The target is a putative endonuclease from Halomonas.

Target sequence: MNAEQATPHEAPVWHLYLLETAGGALYTGITTDVERRLAEHAAGRGAKALRGKGPLTLRHREPVGSHGDALRREAEIKRLSAAGKRAWLDARATAPGHHEESRCTPS

Starting nanobody (VHH), numbered sequentially along its chain: QLQLVESGGGLVQAGGSLRLSCTASGSTNLQGWFRQGPGKEREFVAVITVSRGSAYYVDSVKGRFTISRDNAKNTLYLQMNSLKSEDTAVYYCAAHRVVKYGGKVYWGKGTRVTVSS

The two are predicted to dock like this:
């Protein structure tokens, strides 16, 4: 059995997330563990851009898949302006015809 | 919505100890403590992940403060030892509650800690 041919059963699922700083700026990132990454950012051990910018609010998270897929998704979101990111976040909360039990981000 | 009820603040002599508690009315993913001293901005103190119990601290409290949870009581604690006058502040419990596509941060009303010399 060649381990290279057996895609690791425990290959981590990468997530995309967006954080809002106390000042209202939005930060886009990817991680395999959103809770851990939030704790690292809150403690000043994560991104330098977020140091001293707390409290931080998780505005969005979504599972993506592979690291490569997450990188592409991150790039897509980072190309949005701040206003574009906010409009995208707001659409989740107010989209016409959504199901009552959950909201989905249009894609 | 999620309510956070803090307790345990008070007046204590320098070098003393206090334990703060924060009981949450529902599930949370990340909980922590912030503090605001007189005339200062609110600053991060400590955070713990609910799922794995990983804890992180601001450098000025490392080795003196311990954050922990009692999962059965849905209660967050901050054990504060070797207290100093600069620890005087209103301490706020904070919790992140993750919903399907995001989350919200909830705050307690705060509990005052005064460290006298």
């Amino acid at each position: 059995m060649n381990a290279e041919q057996a895609t690791p059963h425990e290959a981590p699922v990468w997530h995309l997330y967006l954080l809002e700083t106390a000042g209202g700026a939005l930060y886009t990132g990817i991680t395999t563990d959103v809770e851990r990454r939030l704790a690292e950012h809150a403690a000043g051990r994560g991104a330098k851009a977020l140091r001293g910018k707390g409290p931080l609010t998780l505005r969005h998270r979504e599972p993506v898949g592979s690291h490569g897929d997450a990188l592409r998704r991150e790039a897509e979101i980072k190309r949005l302006s701040a206003a574009g990111k906010r409009a995208w976040l707001d659409a989740r909360a107010t989209a016409p015809g959504h199901h009552e039990e959950s909201r989905c981000t249009p894609s | 919505q999620l309510q956070l009820v803090e307790s345990g603040g008070g007046l204590v002599q320098a070098g003393g100890s206090l334990r703060l508690s924060c009981t949450a009315s529902g599930s949370t993913n990340l909980q922590g403590w912030f503090r605001q001293g007189p005339g200062k901005e609110r600053e991060f103190v400590a955070v713990i992940t609910v799922s794995r119990g990983s804890a992180y601290y601001v450098d000025s409290v490392k080795g003196r403060f311990t954050i922990s949870r009692d999962n059965a009581k849905n209660t967050l604690y901050l054990q504060m030892n070797s207290l100093k006058s600069e620890d005087t502040a209103v301490y706020y419990c904070a919790a992140h509650r993750v919903v399907k596509y995001g989350g919200k941060v909830y705050w307690g009303k705060g509990t005052r800690v005064t460290v006298s010399s």

All structures and outcomes here are computed predictions, and none has been tested experimentally.

## Design 1: V105D

What happens when V105D places an acid near the end of the binder's CDR3 loop?

Predicted affinity is lower, so the starting design remains the running best. V105 rests against T57 in a target strand, whereas the aspartate variant cannot be placed reliably. A charged group may be too costly to strip of water at this spot.

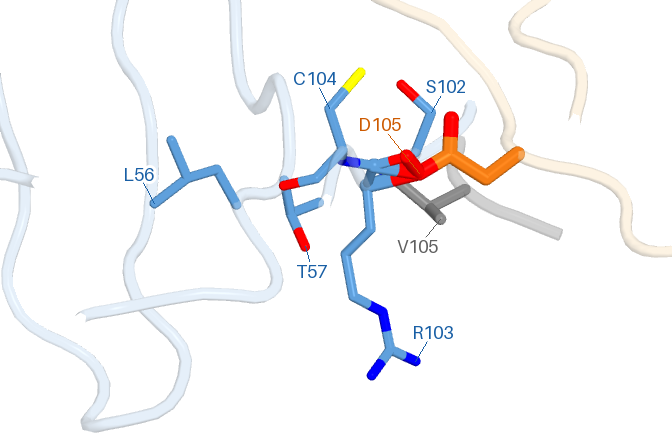
V105D with target L56, T57, S102, R103 and C104, with the old side chain in gray, the new one in orange and target residues in blue. Each close-up shows one of several predicted models, with close polar atoms joined by dashes; the discussion ignores those that don't recur across predictions.

## Design 2: H96I

How does H96I, a hydrophobic substitution early in CDR3, affect the binder?

The mutation is predicted to be damaging and is dropped. H96 lies against target T57 and L58 and hydrogen-bonds to the L58 backbone. With isoleucine, no dependable binding arrangement emerges. Its side chain cannot form that bond, which suggests that hydrophobic contact alone is insufficient here.

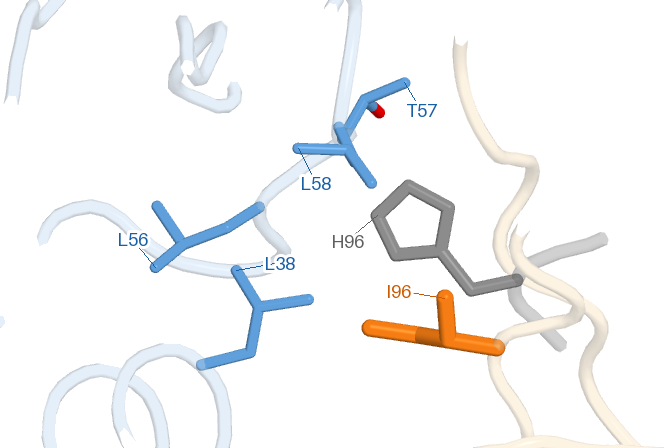
H96I beside target L38, L56, T57 and L58.

## Design 3: G102A

What does adding a methyl group to CDR3 through G102A do?

Predicted affinity is higher, and this design becomes the running best. G102 only grazes target L58, R59, H60 and R92, while alanine settles against R59. Next door, binder Y101 stops packing against target R92 and gains a backbone-to-backbone hydrogen bond with target R61. Alanine is less flexible than glycine and may steady the loop along the target strand.

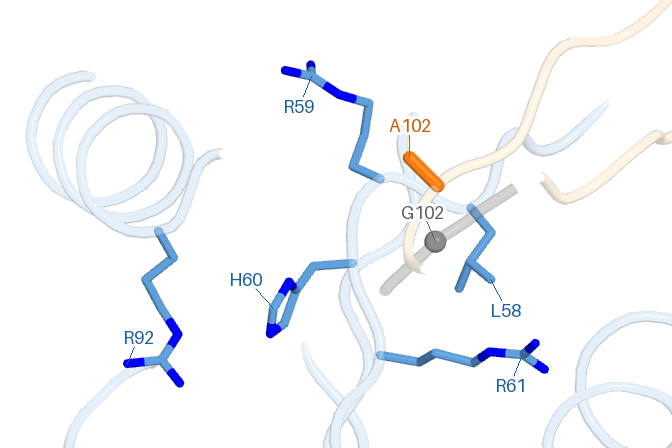
G102A among target L58, R59, H60, R61 and R92.

## Design 4: G103R

With G102A carried forward, how does G103R at the neighboring glycine fare?

It is predicted to be severely damaging, and the running best stands. The G103 backbone hydrogen-bonds to the backbone of target L58, but the arginine variant has no convincing placement. Such close pairing of main chains probably leaves little space for a long side chain.

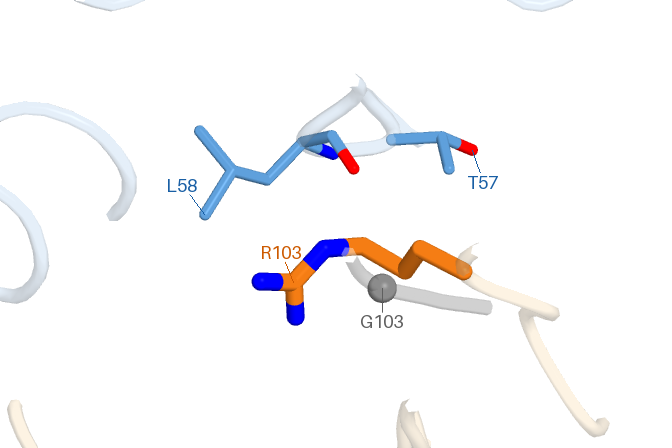
G103R laid onto the earlier design's pose, with target T57 and L58.

## Design 5: T49E

What follows when T49E introduces a negative charge into CDR2?

Predicted affinity is lower, so threonine stays. T49 sits against E35 in a target helix. The glutamate variant docks differently, with E49 touching target S81 and hydrogen-bonding to its side chain and backbone. Repulsion from target E35 may disfavor the original arrangement, and new bonds at another site need not make up for it.

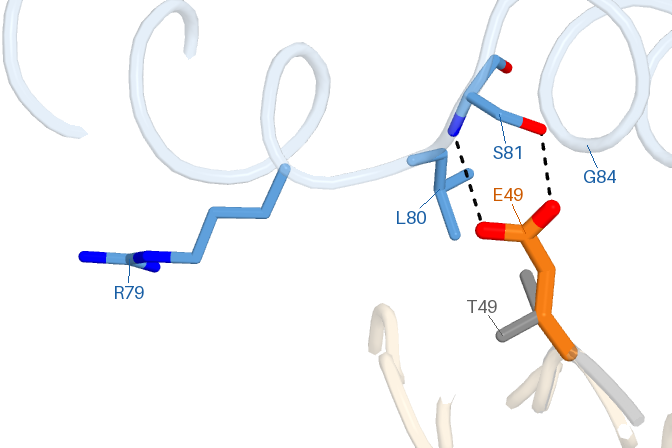
T49E with target R79, L80, S81 and G84, the old binder laid onto the new pose.

## Design 6: G103S

How does the binder respond to G103S, which adds a small polar side chain?

Predicted affinity is far lower, and glycine is retained. In place of the backbone pairing between binder G103 and target L58, there is no trustworthy docking at all. Since serine fares much like arginine, the position may need either glycine's minimal size or backbone angles that other residues rarely adopt.

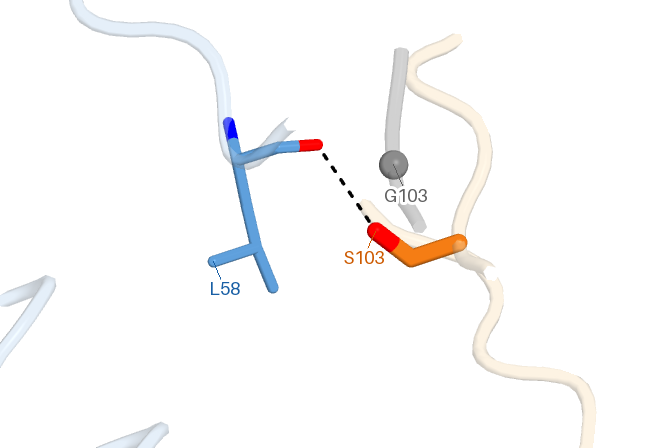
G103S next to target L58.

## Design 7: T49N

What comes of T49N, an exchange of one neutral polar residue for another in CDR2?

The exchange is predicted to be highly damaging and is not kept. Threonine contacts target E35, while asparagine leaves the binder's position uncertain. Charge therefore cannot be the whole explanation at this site. Both glutamate and asparagine lack threonine's compact, beta-branched shape, which may be what fits against the helix.

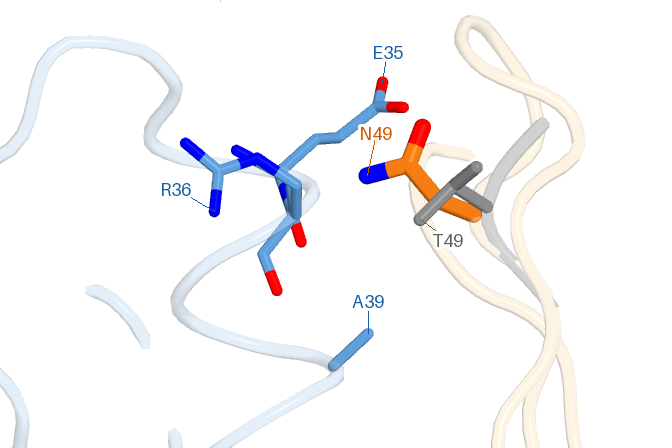
T49N superimposed on the earlier design's pose, with target E35, R36 and A39.

## Design 8: A102F

What is the effect of A102F, which enlarges the CDR3 alanine with an aromatic ring?

Predicted affinity is much lower than for the running best, so alanine remains. A102 fits against target R59, but the phenylalanine variant finds no reliable fit. With alanine ahead of both glycine and phenylalanine, this position seems to have room for a methyl group but not a ring.

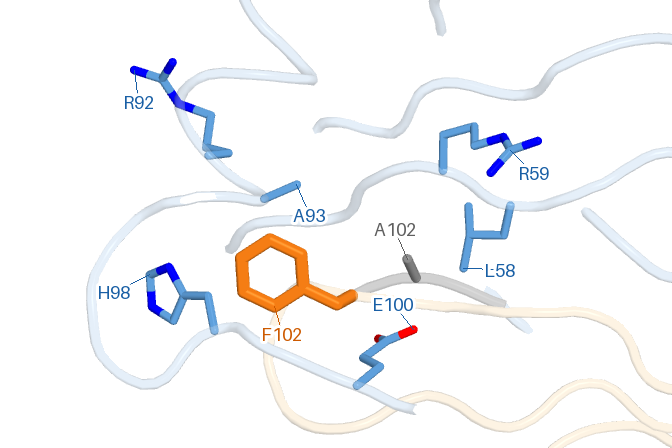
A102F with target L58, R59, R92, A93, H98 and E100.

## Design 9: N29G

How does removing a CDR1 side chain with N29G change things?

The removal is predicted to be damaging, and asparagine stays. N29 leans on target E35, which glycine scarcely reaches. The binder shifts: its V50 backbone gains a hydrogen bond to E35, and its H96 trades contact with target T57 for target L38. Asparagine may help hold the binder in register with the helix.

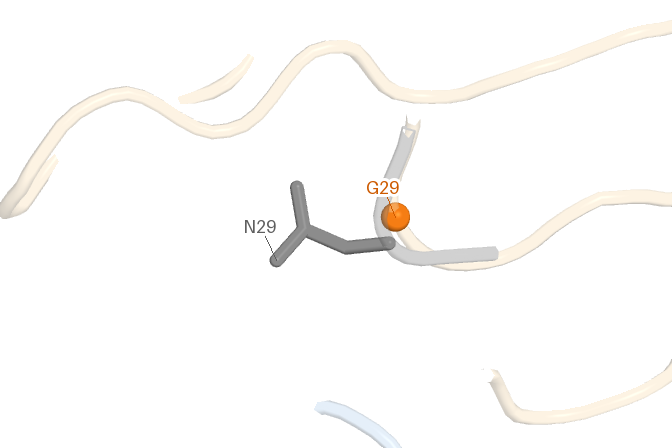
N29G with the old binder laid onto the new pose and no target residue near enough to draw.

## Design 10: R52S

What happens when R52S takes a positive charge out of CDR2?

It is predicted to be tolerated, with little change, and the running best keeps arginine. R52 forms a salt bridge with target D33 but also lies near the positively charged target R36. Serine makes no lasting contact. Losing an attraction and a repulsion together may roughly cancel out.

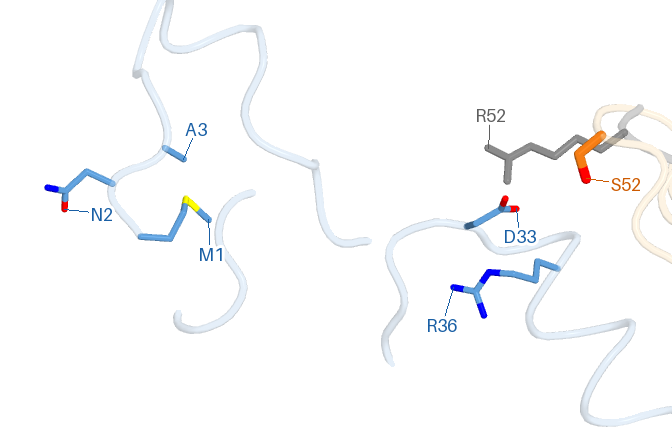
R52S with target M1, N2, A3, D33 and R36.

## Design 11: Y101F

How does Y101F, which removes a hydroxyl group from CDR3, compare with the running best?

Predicted affinity is about the same, so the mutation is not carried forward. Either residue pairs its backbone with that of target R61, and phenylalanine also touches target H98. The shared bond does not involve the hydroxyl, which probably explains why the exchange matters so little.

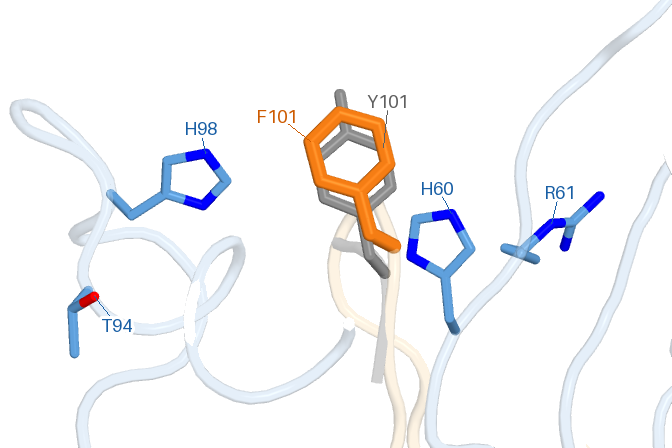
Y101F alongside target H60, R61, T94 and H98.

## Design 12: V50R

What does a long, basic side chain do in CDR2, as in V50R?

Predicted affinity is lower, leaving the running best unchanged. V50 only brushes target E35. R50 hydrogen-bonds to that glutamate through its backbone, without forming a salt bridge. Meanwhile the binder moves, and its N29 and V98 lose their packing against target E35 and L58, respectively. Those losses appear to outweigh the added bond.

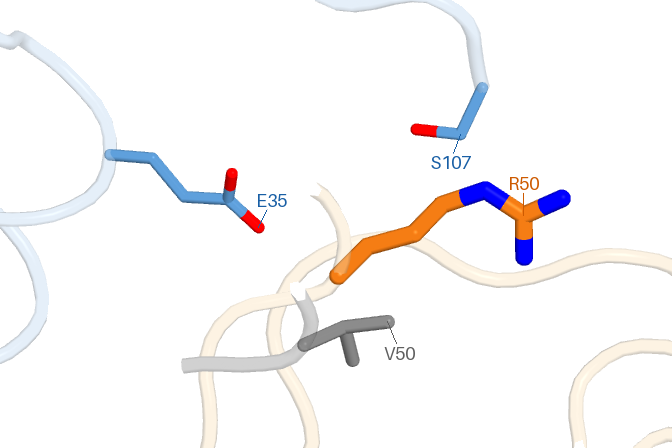
V50R with target E35 and S107.

## Design 13: S51L

What results when S51L turns a polar CDR2 residue into a hydrophobic one?

Leucine is predicted to be tolerated but offers no clear gain, so serine stays. S51 hydrogen-bonds to target E35 through both its side chain and backbone, while leucine has no persistent partner. The contacts do not explain why losing these bonds costs so little.

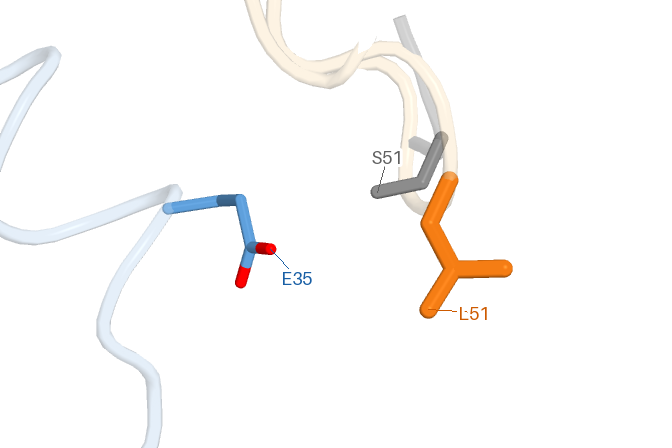
S51L with target E35.

## Design 14: V105N

How does V105N, placing a neutral amide late in CDR3, turn out?

It is predicted to be advantageous and joins G102A in the running best. Valine, which in the G102A design lies against target P55, gives way to an asparagine that hydrogen-bonds to target T57 and the backbone of target L56. Unlike the aspartate tried on the starting design, asparagine is uncharged and can donate side-chain hydrogen bonds, which likely suits this polar edge.

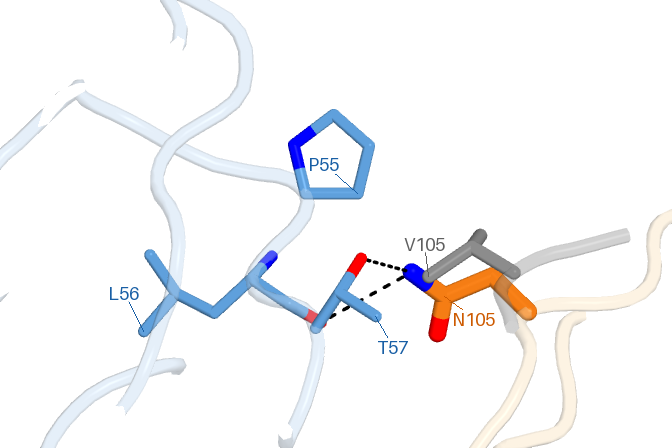
V105N beside target P55, L56 and T57.

## Design 15: L30W

Starting from G102A+V105N, what does the bulkier CDR1 residue of L30W do?

Predicted affinity is lower, and leucine is kept. L30 nestles against target E35, L38 and A39, whereas tryptophan contacts L38, A39 and A42. Binder Y56 gains a hydrogen bond to target E40 but loses contact with target A43, and binder H96 no longer packs against target T57 and L58. The large ring may fit only at the expense of other parts of the interface.

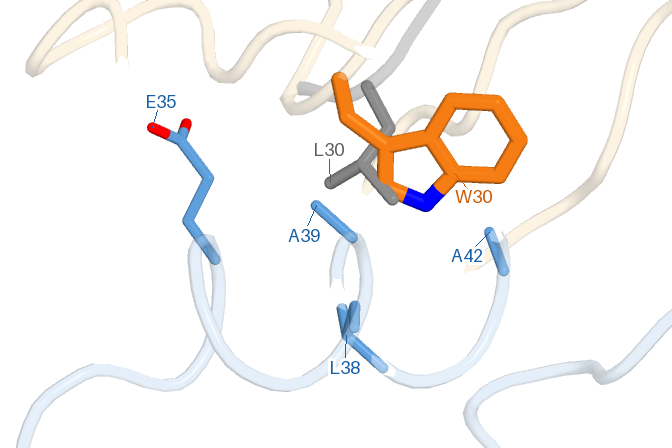
L30W with target E35, L38, A39 and A42.

## Design 16: G103V

What happens when G103V gives CDR3 a branched hydrophobic side chain?

The mutation is predicted to be very damaging and is discarded. Valine touches target L58, R59 and H60, but glycine's backbone bond to L58 is gone and the binder is displaced. Binder Y101 now meets target E62, and binder N105 bonds to the L58 backbone. On the helix side, binder N29, L30 and Y56 lose packing against target E35, A39 and E40, respectively. As with arginine and serine, a side chain here seems incompatible with the original backbone pairing.

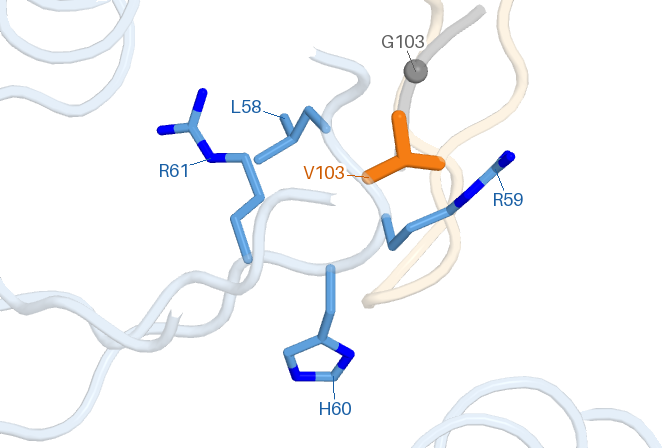
G103V with target L58, R59, H60 and R61.

## Design 17: T49N

How does T49N fare now that the running best also carries V105N?

Predicted affinity is again far lower, so threonine remains. T49 rests on target E35, and the asparagine variant once more cannot be positioned with confidence. The added hydrogen bonds in CDR3 apparently do not compensate for losing threonine's fit in CDR2.

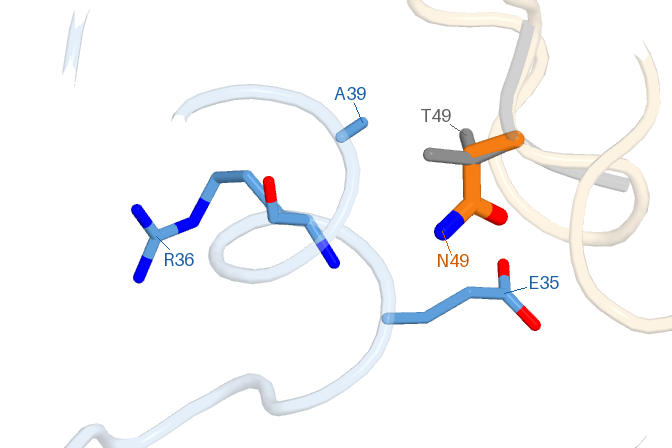
T49N overlaid on the earlier design's pose, with target E35, R36 and A39.

## Design 18: V98F

What is the effect of V98F, which swaps a small hydrophobic CDR3 residue for an aromatic one?

Predicted affinity is higher, making this the running best. V98 contacts only target L58. Phenylalanine keeps that contact and reaches target V34, E35 and L38 in the helix, as well as R61 in the strand. The ring probably fills a largely hydrophobic space between helix and strand that valine is too short to span.

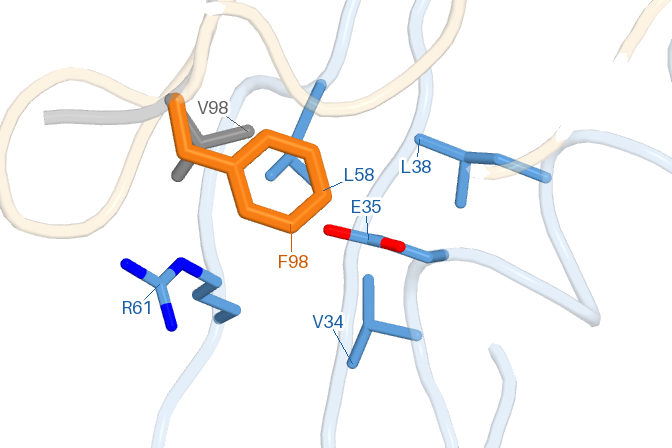
V98F among target V34, E35, L38, L58 and R61.

## The overall best

The best design is V98F+G102A+N105 in place of valine, that is, V98F+G102A+V105N. Its predicted affinity is far higher than that of the starting design, and its interface is modelled with confidence.

Its sequence: QLQLVESGGGLVQAGGSLRLSCTASGSTNLQGWFRQGPGKEREFVAVITVSRGSAYYVDSVKGRFTISRDNAKNTLYLQMNSLKSEDTAVYYCAAHRFVKYAGKNYWGKGTRVTVSS

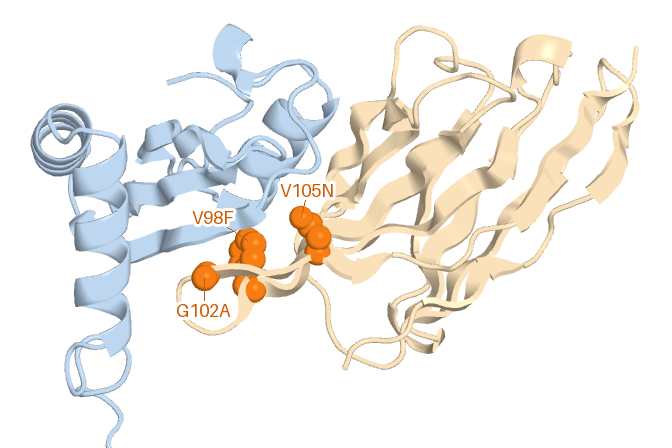
The whole final complex, with the target in pale blue, the binder in pale orange and the side chains changed by V98F+G102A+V105N as orange spheres.

## What this target wants

The predictions favor a binder that lays CDR3 along the target strand from T57 to R61 while covering the adjacent helix. Along the strand, binder G103 and Y101 pair with the target backbone, and H96 supplies both packing and a hydrogen bond. The preferred binder side chains are a small alanine at 102, a neutral amide at 105 and an aromatic ring at 98 that bridges strand and helix.

Against the helix, the predictions favor keeping binder N29, the medium-sized hydrophobic L30, and the compact T49 and V50. Binder F44, V47 and Y56 also cover this helix, although no alternatives are tested there. Binder positions 51, 52 and 101 appear more forgiving, each accepting the substitution tried.

Above all, the predictions argue against replacing binder G103, putting a bulky ring at 102 or placing asparagine at 49. They also disfavor acids at 49 and 105, glycine at 29, tryptophan at 30, arginine at 50 and isoleucine at 96. Added bulk is expected to help only where it fills available space and leaves the backbone pairing and helix contacts intact.